# Fitting a minibinder to an HPt domain

The surface at issue is a group of helices and a connecting loop, where leucines and aromatic side chains lie among charged and polar ones. It belongs to the target, an HPt domain-containing protein from Candidatus Wallbacteria.

Target sequence: MTKKVLFDKIINMNEMKLCEINENIKHFDQPAFLEKLLGNRELFDELVGYACQQVPDELQNIKKACETKNAEKARNIAHKIKGTALNMCFGPFAELTIKFEETCGSDESAAYSLFSKMELEWKNIKAEIDRGSK

Starting minibinder, 77 residues in three helices: MDSNSFAEVLLEIAQRRVDRLAKDGALSEKALRELREALREELSRIESKDADFAAVSSALKEIVAKISAYKEAAKRQ

In silico complex, binder last:
Amino acid sequence: MTKKVLFDKIINMNEMKLCEINENIKHFDQPAFLEKLLGNRELFDELVGYACQQVPDELQNIKKACETKNAEKARNIAHKIKGTALNMCFGPFAELTIKFEETCGSDESAAYSLFSKMELEWKNIKAEIDRGSK
Amino acid sequence: MDSNSFAEVLLEIAQRRVDRLAKDGALSEKALRELREALREELSRIESKDADFAAVSSALKEIVAKISAYKEAAKRQ
């Protein structure tokens, strides 16, 4: 295999990997969210700032609700987070939050496992936000 | 209010942008009044206890479209 053919394969693998990242590990689909806002970057930045302030507080409140076995409160907070995640194109976060909302009243151990995954997913989203903002 | 919903934050941001347009003199008083009324209607729709992600998503698109439309109209004046 010549150097050119190998180089082309590496470039194509990176392009495929970027597509897979965009499909499988797009923690925050920023291009989709920006398109939803009709390219309004100023509104984009303001809504991202909102999420960075609100989501950590909401996650902490879910944790407290779980610790006091208040499934109704945990579900209500998860419902709010679900709305944010779907609107802002936090795909994996939305999926976890939907499952948590469905589970938190019936299987406490499974719900807490899902919540732990939500915490990790938010860290992934925050990392992508920080990388993009400089 | 212990925490704001996504819809409430969105409308606060949209209202702040309308206020900026007013200070810049970018829109007529009639256009500003119409835009503020449209935003108030969207806020009323979103503050419903039964608002779901679809209603919030629709309101988001409508608010962005309205702001964009008024900004484009202002450029042609």

All structures and changes in binding are computational predictions, and none is confirmed by measurement. Each mutant is made from, and compared with, the best design so far, called the parent. Substitutions are always in the binder, and target residues are marked as such.

## 1. Phe53Leu and Val64Met

Do Phe53Leu and Val64Met make a stronger or a weaker binder? A weaker one, by prediction, so the starting design remains the parent. Both substitutions keep helix 3 positions hydrophobic. Neither design can be placed reliably on the target, so contacts offer no explanation.

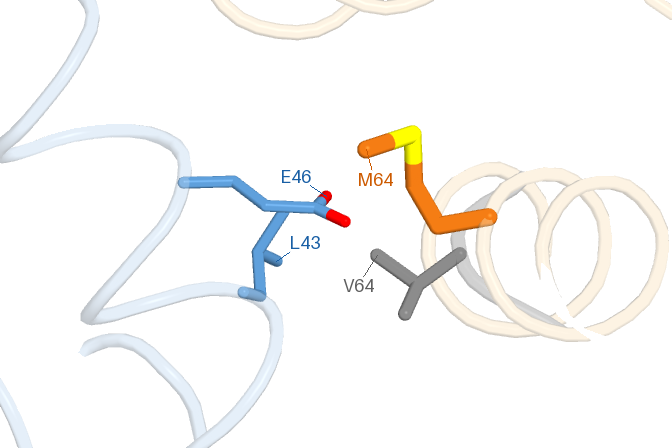
Val64Met near target Leu43 and Glu46, with the old side chain gray, the new one orange and target residues blue. These views use one predicted model apiece and draw its polar contacts as dashes; a bond that most other predictions lack is treated as absent in the text.

## 2. Arg16Tyr

Does Arg16Tyr help the binder stick? No, predicted binding worsens, and arginine stays. Helix 1 trades a flexible positive side chain for an aromatic ring, and the binder's placement remains uncertain.

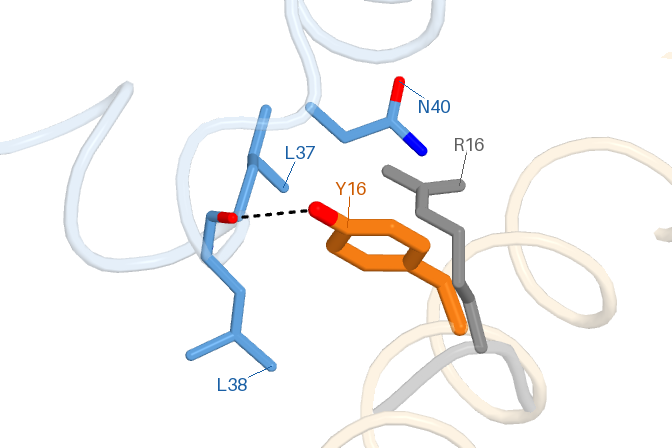
Arg16Tyr with target Leu37, Leu38 and Asn40.

## 3. Ser3Ala and Asn4Ala

Are Ser3Ala and Asn4Ala worth making for tighter binding? No, this mutant is expected to bind worse and is dropped. Alanines remove hydrogen-bonding groups at the start of helix 1, but without a dependable pose their partners are unknown.

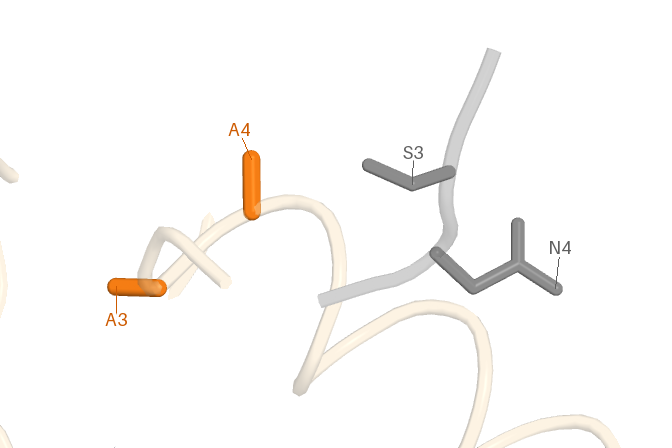
Ser3Ala and Asn4Ala, with no target residue close enough to draw.

## 4. Phe6Glu and Val56Asp

Do Phe6Glu and Val56Asp strengthen or weaken binding? They weaken it in the model, so the parent stands. Acids replace hydrophobic side chains on helices 1 and 3. Charges are costly to bury, though no trustworthy pose shows whether that applies here.

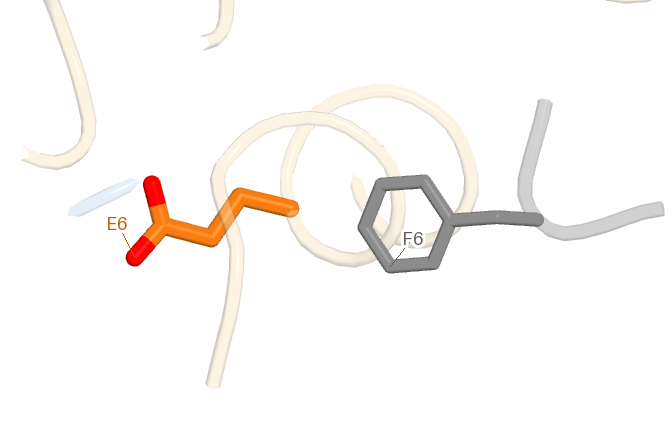
Phe6Glu, with no target residue near enough to show.

## 5. Ile13Lys

Does Ile13Lys improve the binder's hold? No, computed binding falls, and isoleucine is retained. A branched hydrocarbon on helix 1 becomes a long, charged side chain, but the complex is too uncertain to interpret.

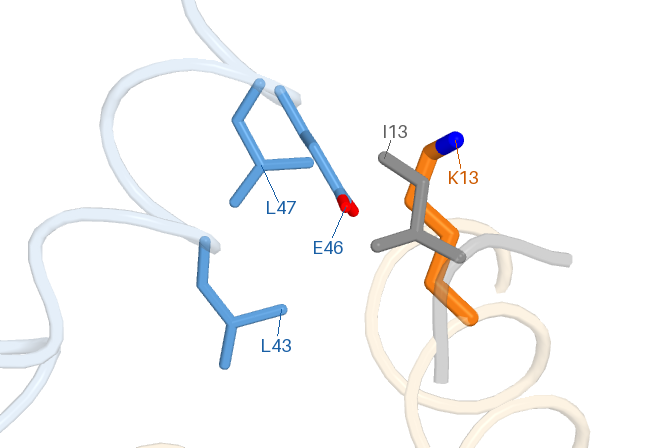
Ile13Lys with target Leu43, Glu46 and Leu47.

## 6. Phe53Trp

Is Phe53Trp worth synthesizing? No, it is predicted to bind worse and is set aside. A larger ring on helix 3 still leaves the binder without a well-defined position.

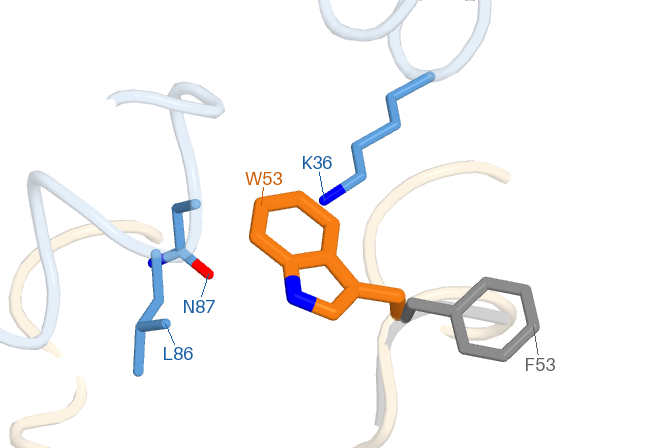
Phe53Trp with target Lys36, Leu86 and Asn87.

## 7. Phe53Pro

Is Phe53Pro stronger or weaker than the parent? Stronger, by prediction, and it becomes the new parent. The binder now has a credible pose, with Pro53 against target Leu86. Proline is compact and often suits a helix's first turn. Its size or rigidity may supply what tryptophan, and leucine paired with Val64Met, do not.

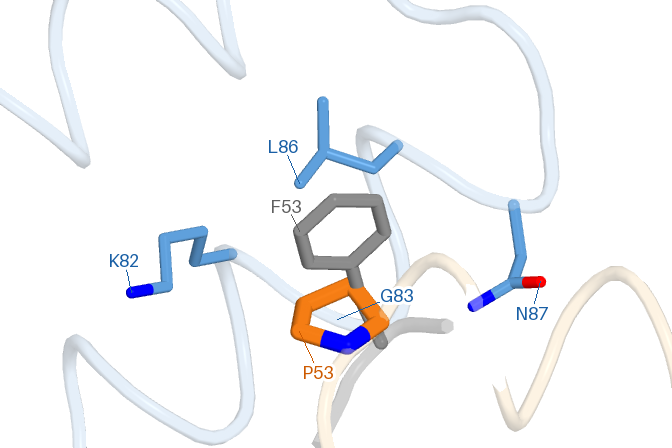
Phe53Pro with target Lys82, Gly83, Leu86 and Asn87.

## 8. Ile13Asn

Does Ile13Asn make the binder stick better? No, predicted binding is far worse, and the mutant is discarded. Ile13 lies against target Glu46 and Leu47, whereas asparagine leaves no reliable pose. A short polar side chain probably cannot replace that packing in this parent.

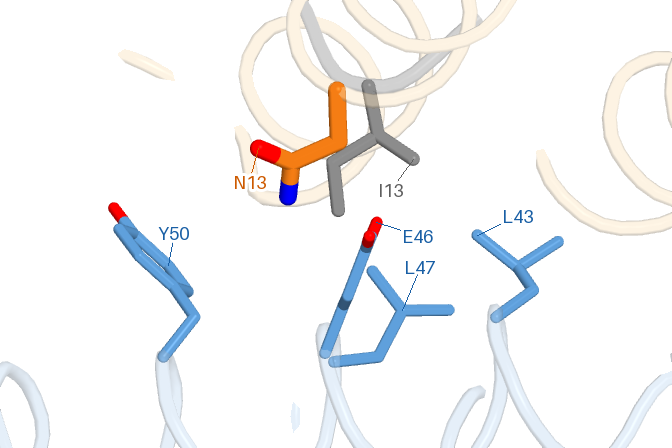
Ile13Asn with target Leu43, Glu46, Leu47 and Tyr50.

## 9. Phe6Leu

Would Phe6Leu be worth making? No, it is expected to bind far worse, so Phe6 stays. The ring nestles among target Leu47, Thr84, Asn87 and Met88, and with leucine the pose becomes uncertain. Hydrophobicity alone seems insufficient, suggesting that the ring's size and flat shape matter.

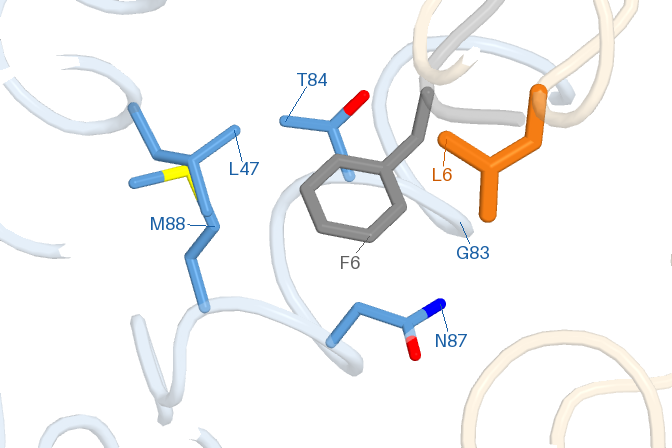
Phe6Leu with target Leu47, Thr84, Asn87 and Met88.

## 10. Arg17Gln

Does Arg17Gln tighten or loosen binding? It tightens it in the model and is carried forward. On helix 1, Arg17 contacts target Leu43 and forms salt bridges with target Glu42 and Glu46. Gln17 instead hydrogen-bonds to target Asn40 and Glu42, while binder Arg20 takes over the bridge to Glu46. The amide may suit this polar edge while freeing an acid for its neighbor.

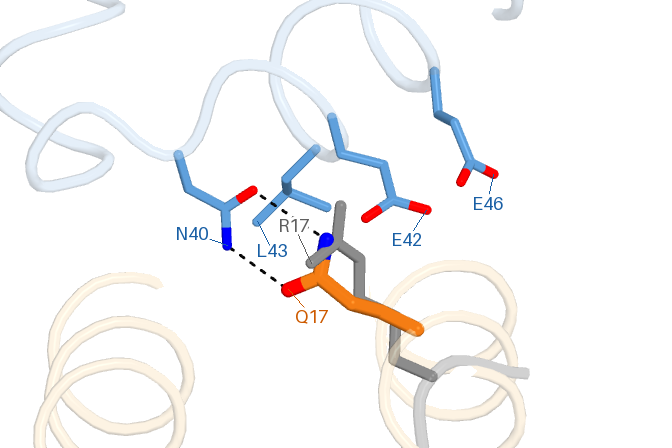
Arg17Gln with target Asn40, Glu42, Leu43 and Glu46.

## 11. Arg16Gln, Val56Thr and Leu60Glu

Do Arg16Gln, Val56Thr and Leu60Glu improve binding? No, the prediction is worse, and none is kept. Position 16 loses its salt bridge to target Glu46, position 56 its packing with target Asn87, and position 60 its packing with target Lys36 and Leu37. Gains elsewhere, including a bridge from binder Lys71 to target Glu42, apparently fail to compensate. No single substitution can be blamed.

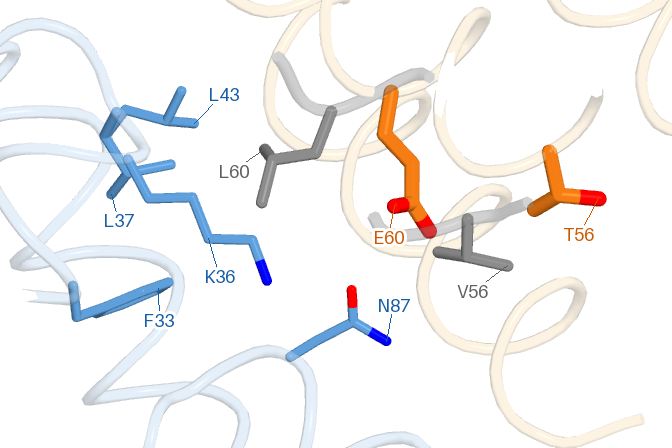
Leu60Glu and Val56Thr with target Phe33, Lys36, Leu37 and Asn87.

## 12. Ser57Glu

Does Ser57Glu merit synthesis? No, it is predicted to bind worse, and the parent stands. On helix 3, Ser57 hydrogen-bonds to target Lys36 and has a backbone hydrogen bond with target Asn87. Glutamate exchanges these for packing and a salt bridge with Lys36. That charge pair may be worth less than the bonds it displaces.

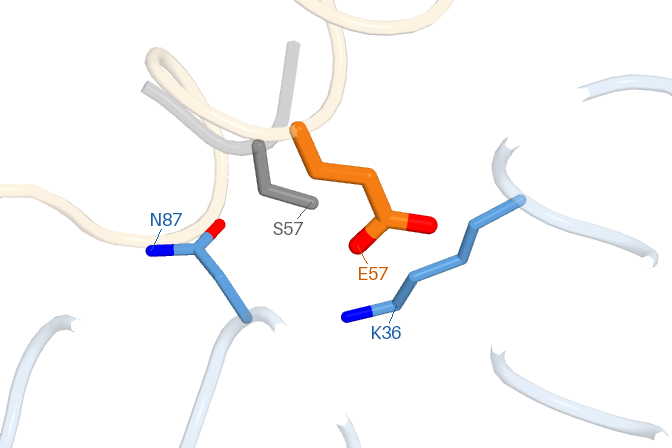
Ser57Glu with target Lys36 and Asn87.

## 13. Asp19Glu and Asp50Gly

Do Asp19Glu and Asp50Gly give a stronger or a weaker binder? A weaker one, as computed, so both are dropped. Neither position, on helix 1 and in a loop respectively, steadily touches the target before or after. Binder Ser3 and Asn4 lose contacts with target Glu58 and Gln54, but the link to these substitutions is unclear.

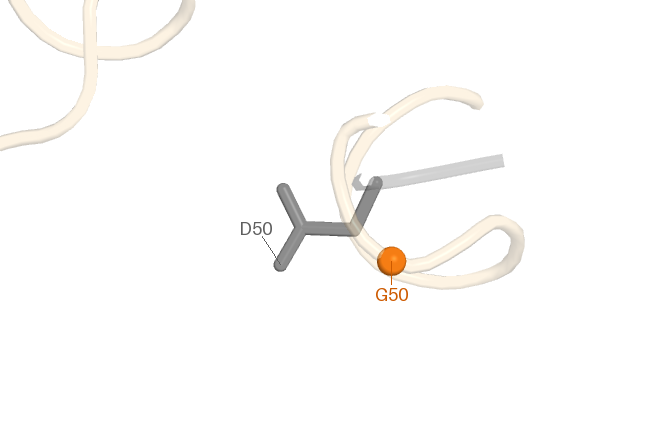
Asp50Gly, with no target residue within drawing range.

## 14. Leu10Ala, Ile13Phe and Ser57Glu

Do Leu10Ala, Ile13Phe and Ser57Glu help the binder stick? Yes, predicted binding improves, and all three enter the parent. The pose shifts: Phe13 meets target Asn40, Glu42 and Leu43, leaving Glu46 and Leu47, which binder Val9 now covers. Position 10 has no lasting contact either way, and Glu57 again pairs with target Lys36. Since Ser57Glu alone is unfavorable, the helix 1 changes probably drive the gain or alter its effect.

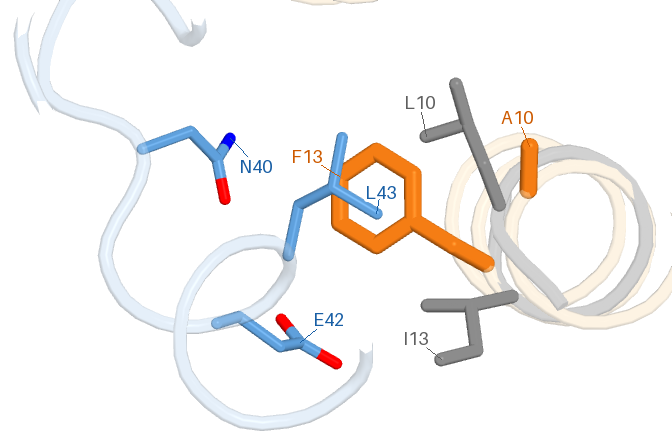
Ile13Phe and Leu10Ala with target Asn40, Glu42 and Leu43, the old binder overlaid on the new pose.

## 15. Val9His and Lys61Asp

Are Val9His and Lys61Asp worth making? No, expected binding is far worse, and both are rejected. In the parent, Val9 rests on target Glu46, Leu47 and Tyr50, and Lys61 on target Lys36 and Leu38. The mutant cannot be placed reliably. Histidine may crowd its site, or aspartate may lack lysine's reach.

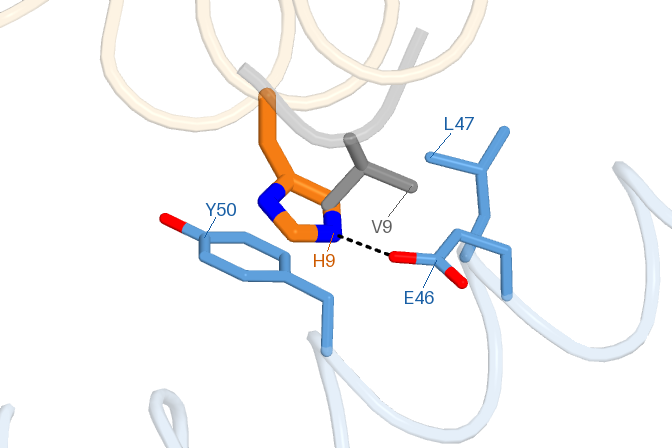
Val9His with target Glu46, Leu47 and Tyr50.

## 16. Phe13Gln and Ala14Leu

Do Phe13Gln and Ala14Leu strengthen or weaken binding? They strengthen it in the model, giving a new parent. Gln13 lies against target Glu46, while Leu14 reaches target Leu43, previously covered by Phe13. Binder Ala10 also replaces Val9 against target Leu47. Neighbors taking over the hydrophobic packing may explain why a polar residue is now tolerated at 13, although neither substitution is tested alone.

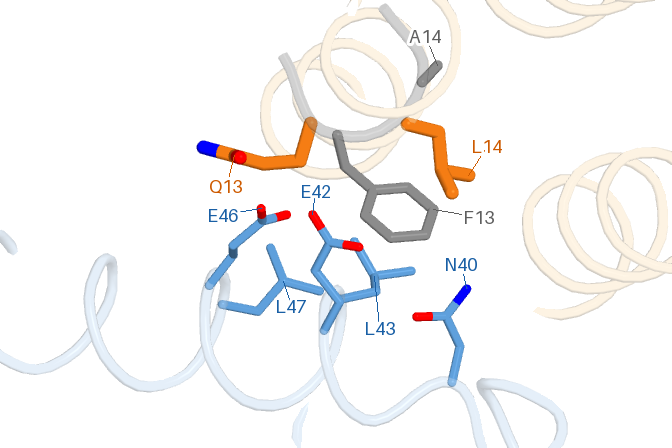
Phe13Gln and Ala14Leu with target Glu42, Leu43, Glu46 and Leu47.

## 17. Ser44Ala and Ala74His

Do Ser44Ala and Ala74His improve the hold? No, predicted binding stays about the same, and the parent is retained. These positions on helices 2 and 3 make no persistent target contact in either design, which fits the result.

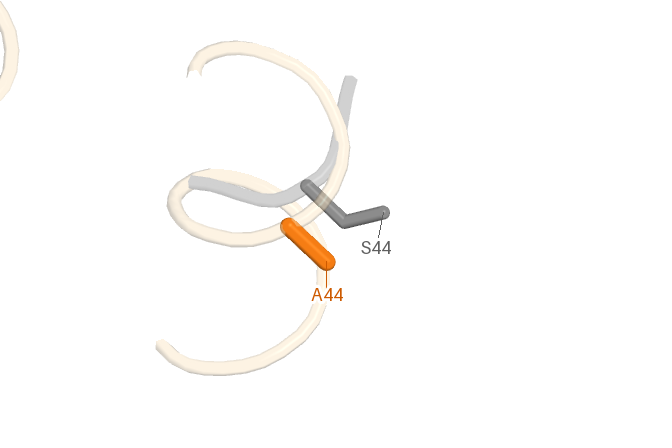
Ser44Ala, with no target residue close enough to show.

## 18. Ser5Thr and Leu60Ile

Are Ser5Thr and Leu60Ile worth synthesizing? Likely so: computed binding improves, and both are kept. Leu60 only grazes target Leu37, whereas Ile60 settles against it, perhaps because it branches nearer the backbone. Position 5 stays out of steady contact, but binder Met1 gains backbone hydrogen bonds with target Glu58, Lys80 and Thr84 as some other contacts lapse. Either substitution could be responsible.

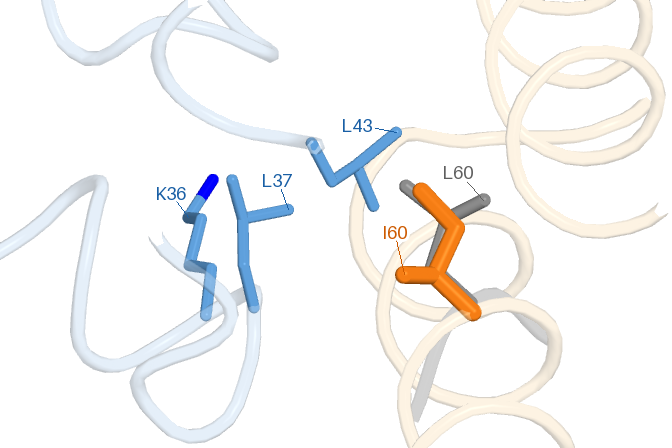
Leu60Ile with target Lys36, Leu37 and Leu43.

## What the target wants

Mutant 18 is the best design, with a confidently modelled interface and far better predicted binding than the start. It carries Ser5Thr, Leu10Ala, Ile13Gln, Ala14Leu, Arg17Gln, Phe53Pro, Ser57Glu and Leu60Ile.

Final sequence: MDSNTFAEVALEQLQRQVDRLAKDGALSEKALRELREALREELSRIESKDADPAAVESAIKEIVAKISAYKEAAKRQ

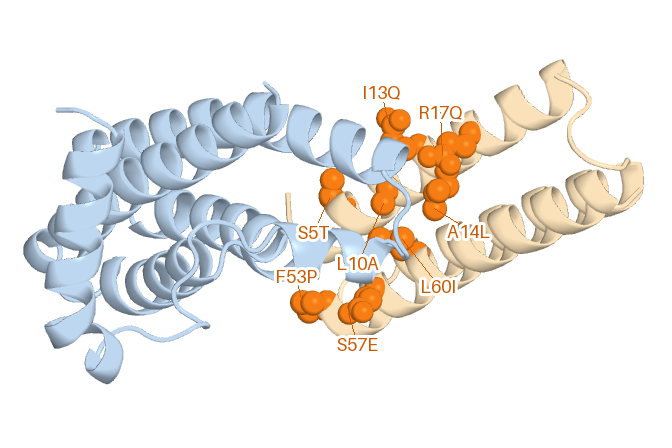
The final complex, with the target pale blue, the binder pale orange and side chains that differ from the start as orange spheres.

On helix 1, the predictions favor phenylalanine at 6, against target Phe33, Leu47, Asn87 and Met88. Smaller hydrophobic side chains at 9, 10 and 14 cover target Tyr50, Leu47 and Leu43. Polar residues complete the edge, with Gln13 beside target Glu46, Gln17 bonding to target Asn40, and Arg20 pairing with target Glu42. At the N-terminus, the Met1 backbone and Ser3 add hydrogen bonds.

On helix 3, they favor proline at 53 against target Leu86 and a branched hydrophobic residue at 60 against target Leu37. Binder Glu57, Lys61 and Val64 lie along target Lys36, Leu38 and Asn40.

The predictions argue against losing the ring at 6, enlarging the one at 53, introducing Glu57 by itself, or making 13 polar without hydrophobic support nearby. Acids at 56, 60 and 61 also appear unfavorable, though each is tested only alongside other substitutions.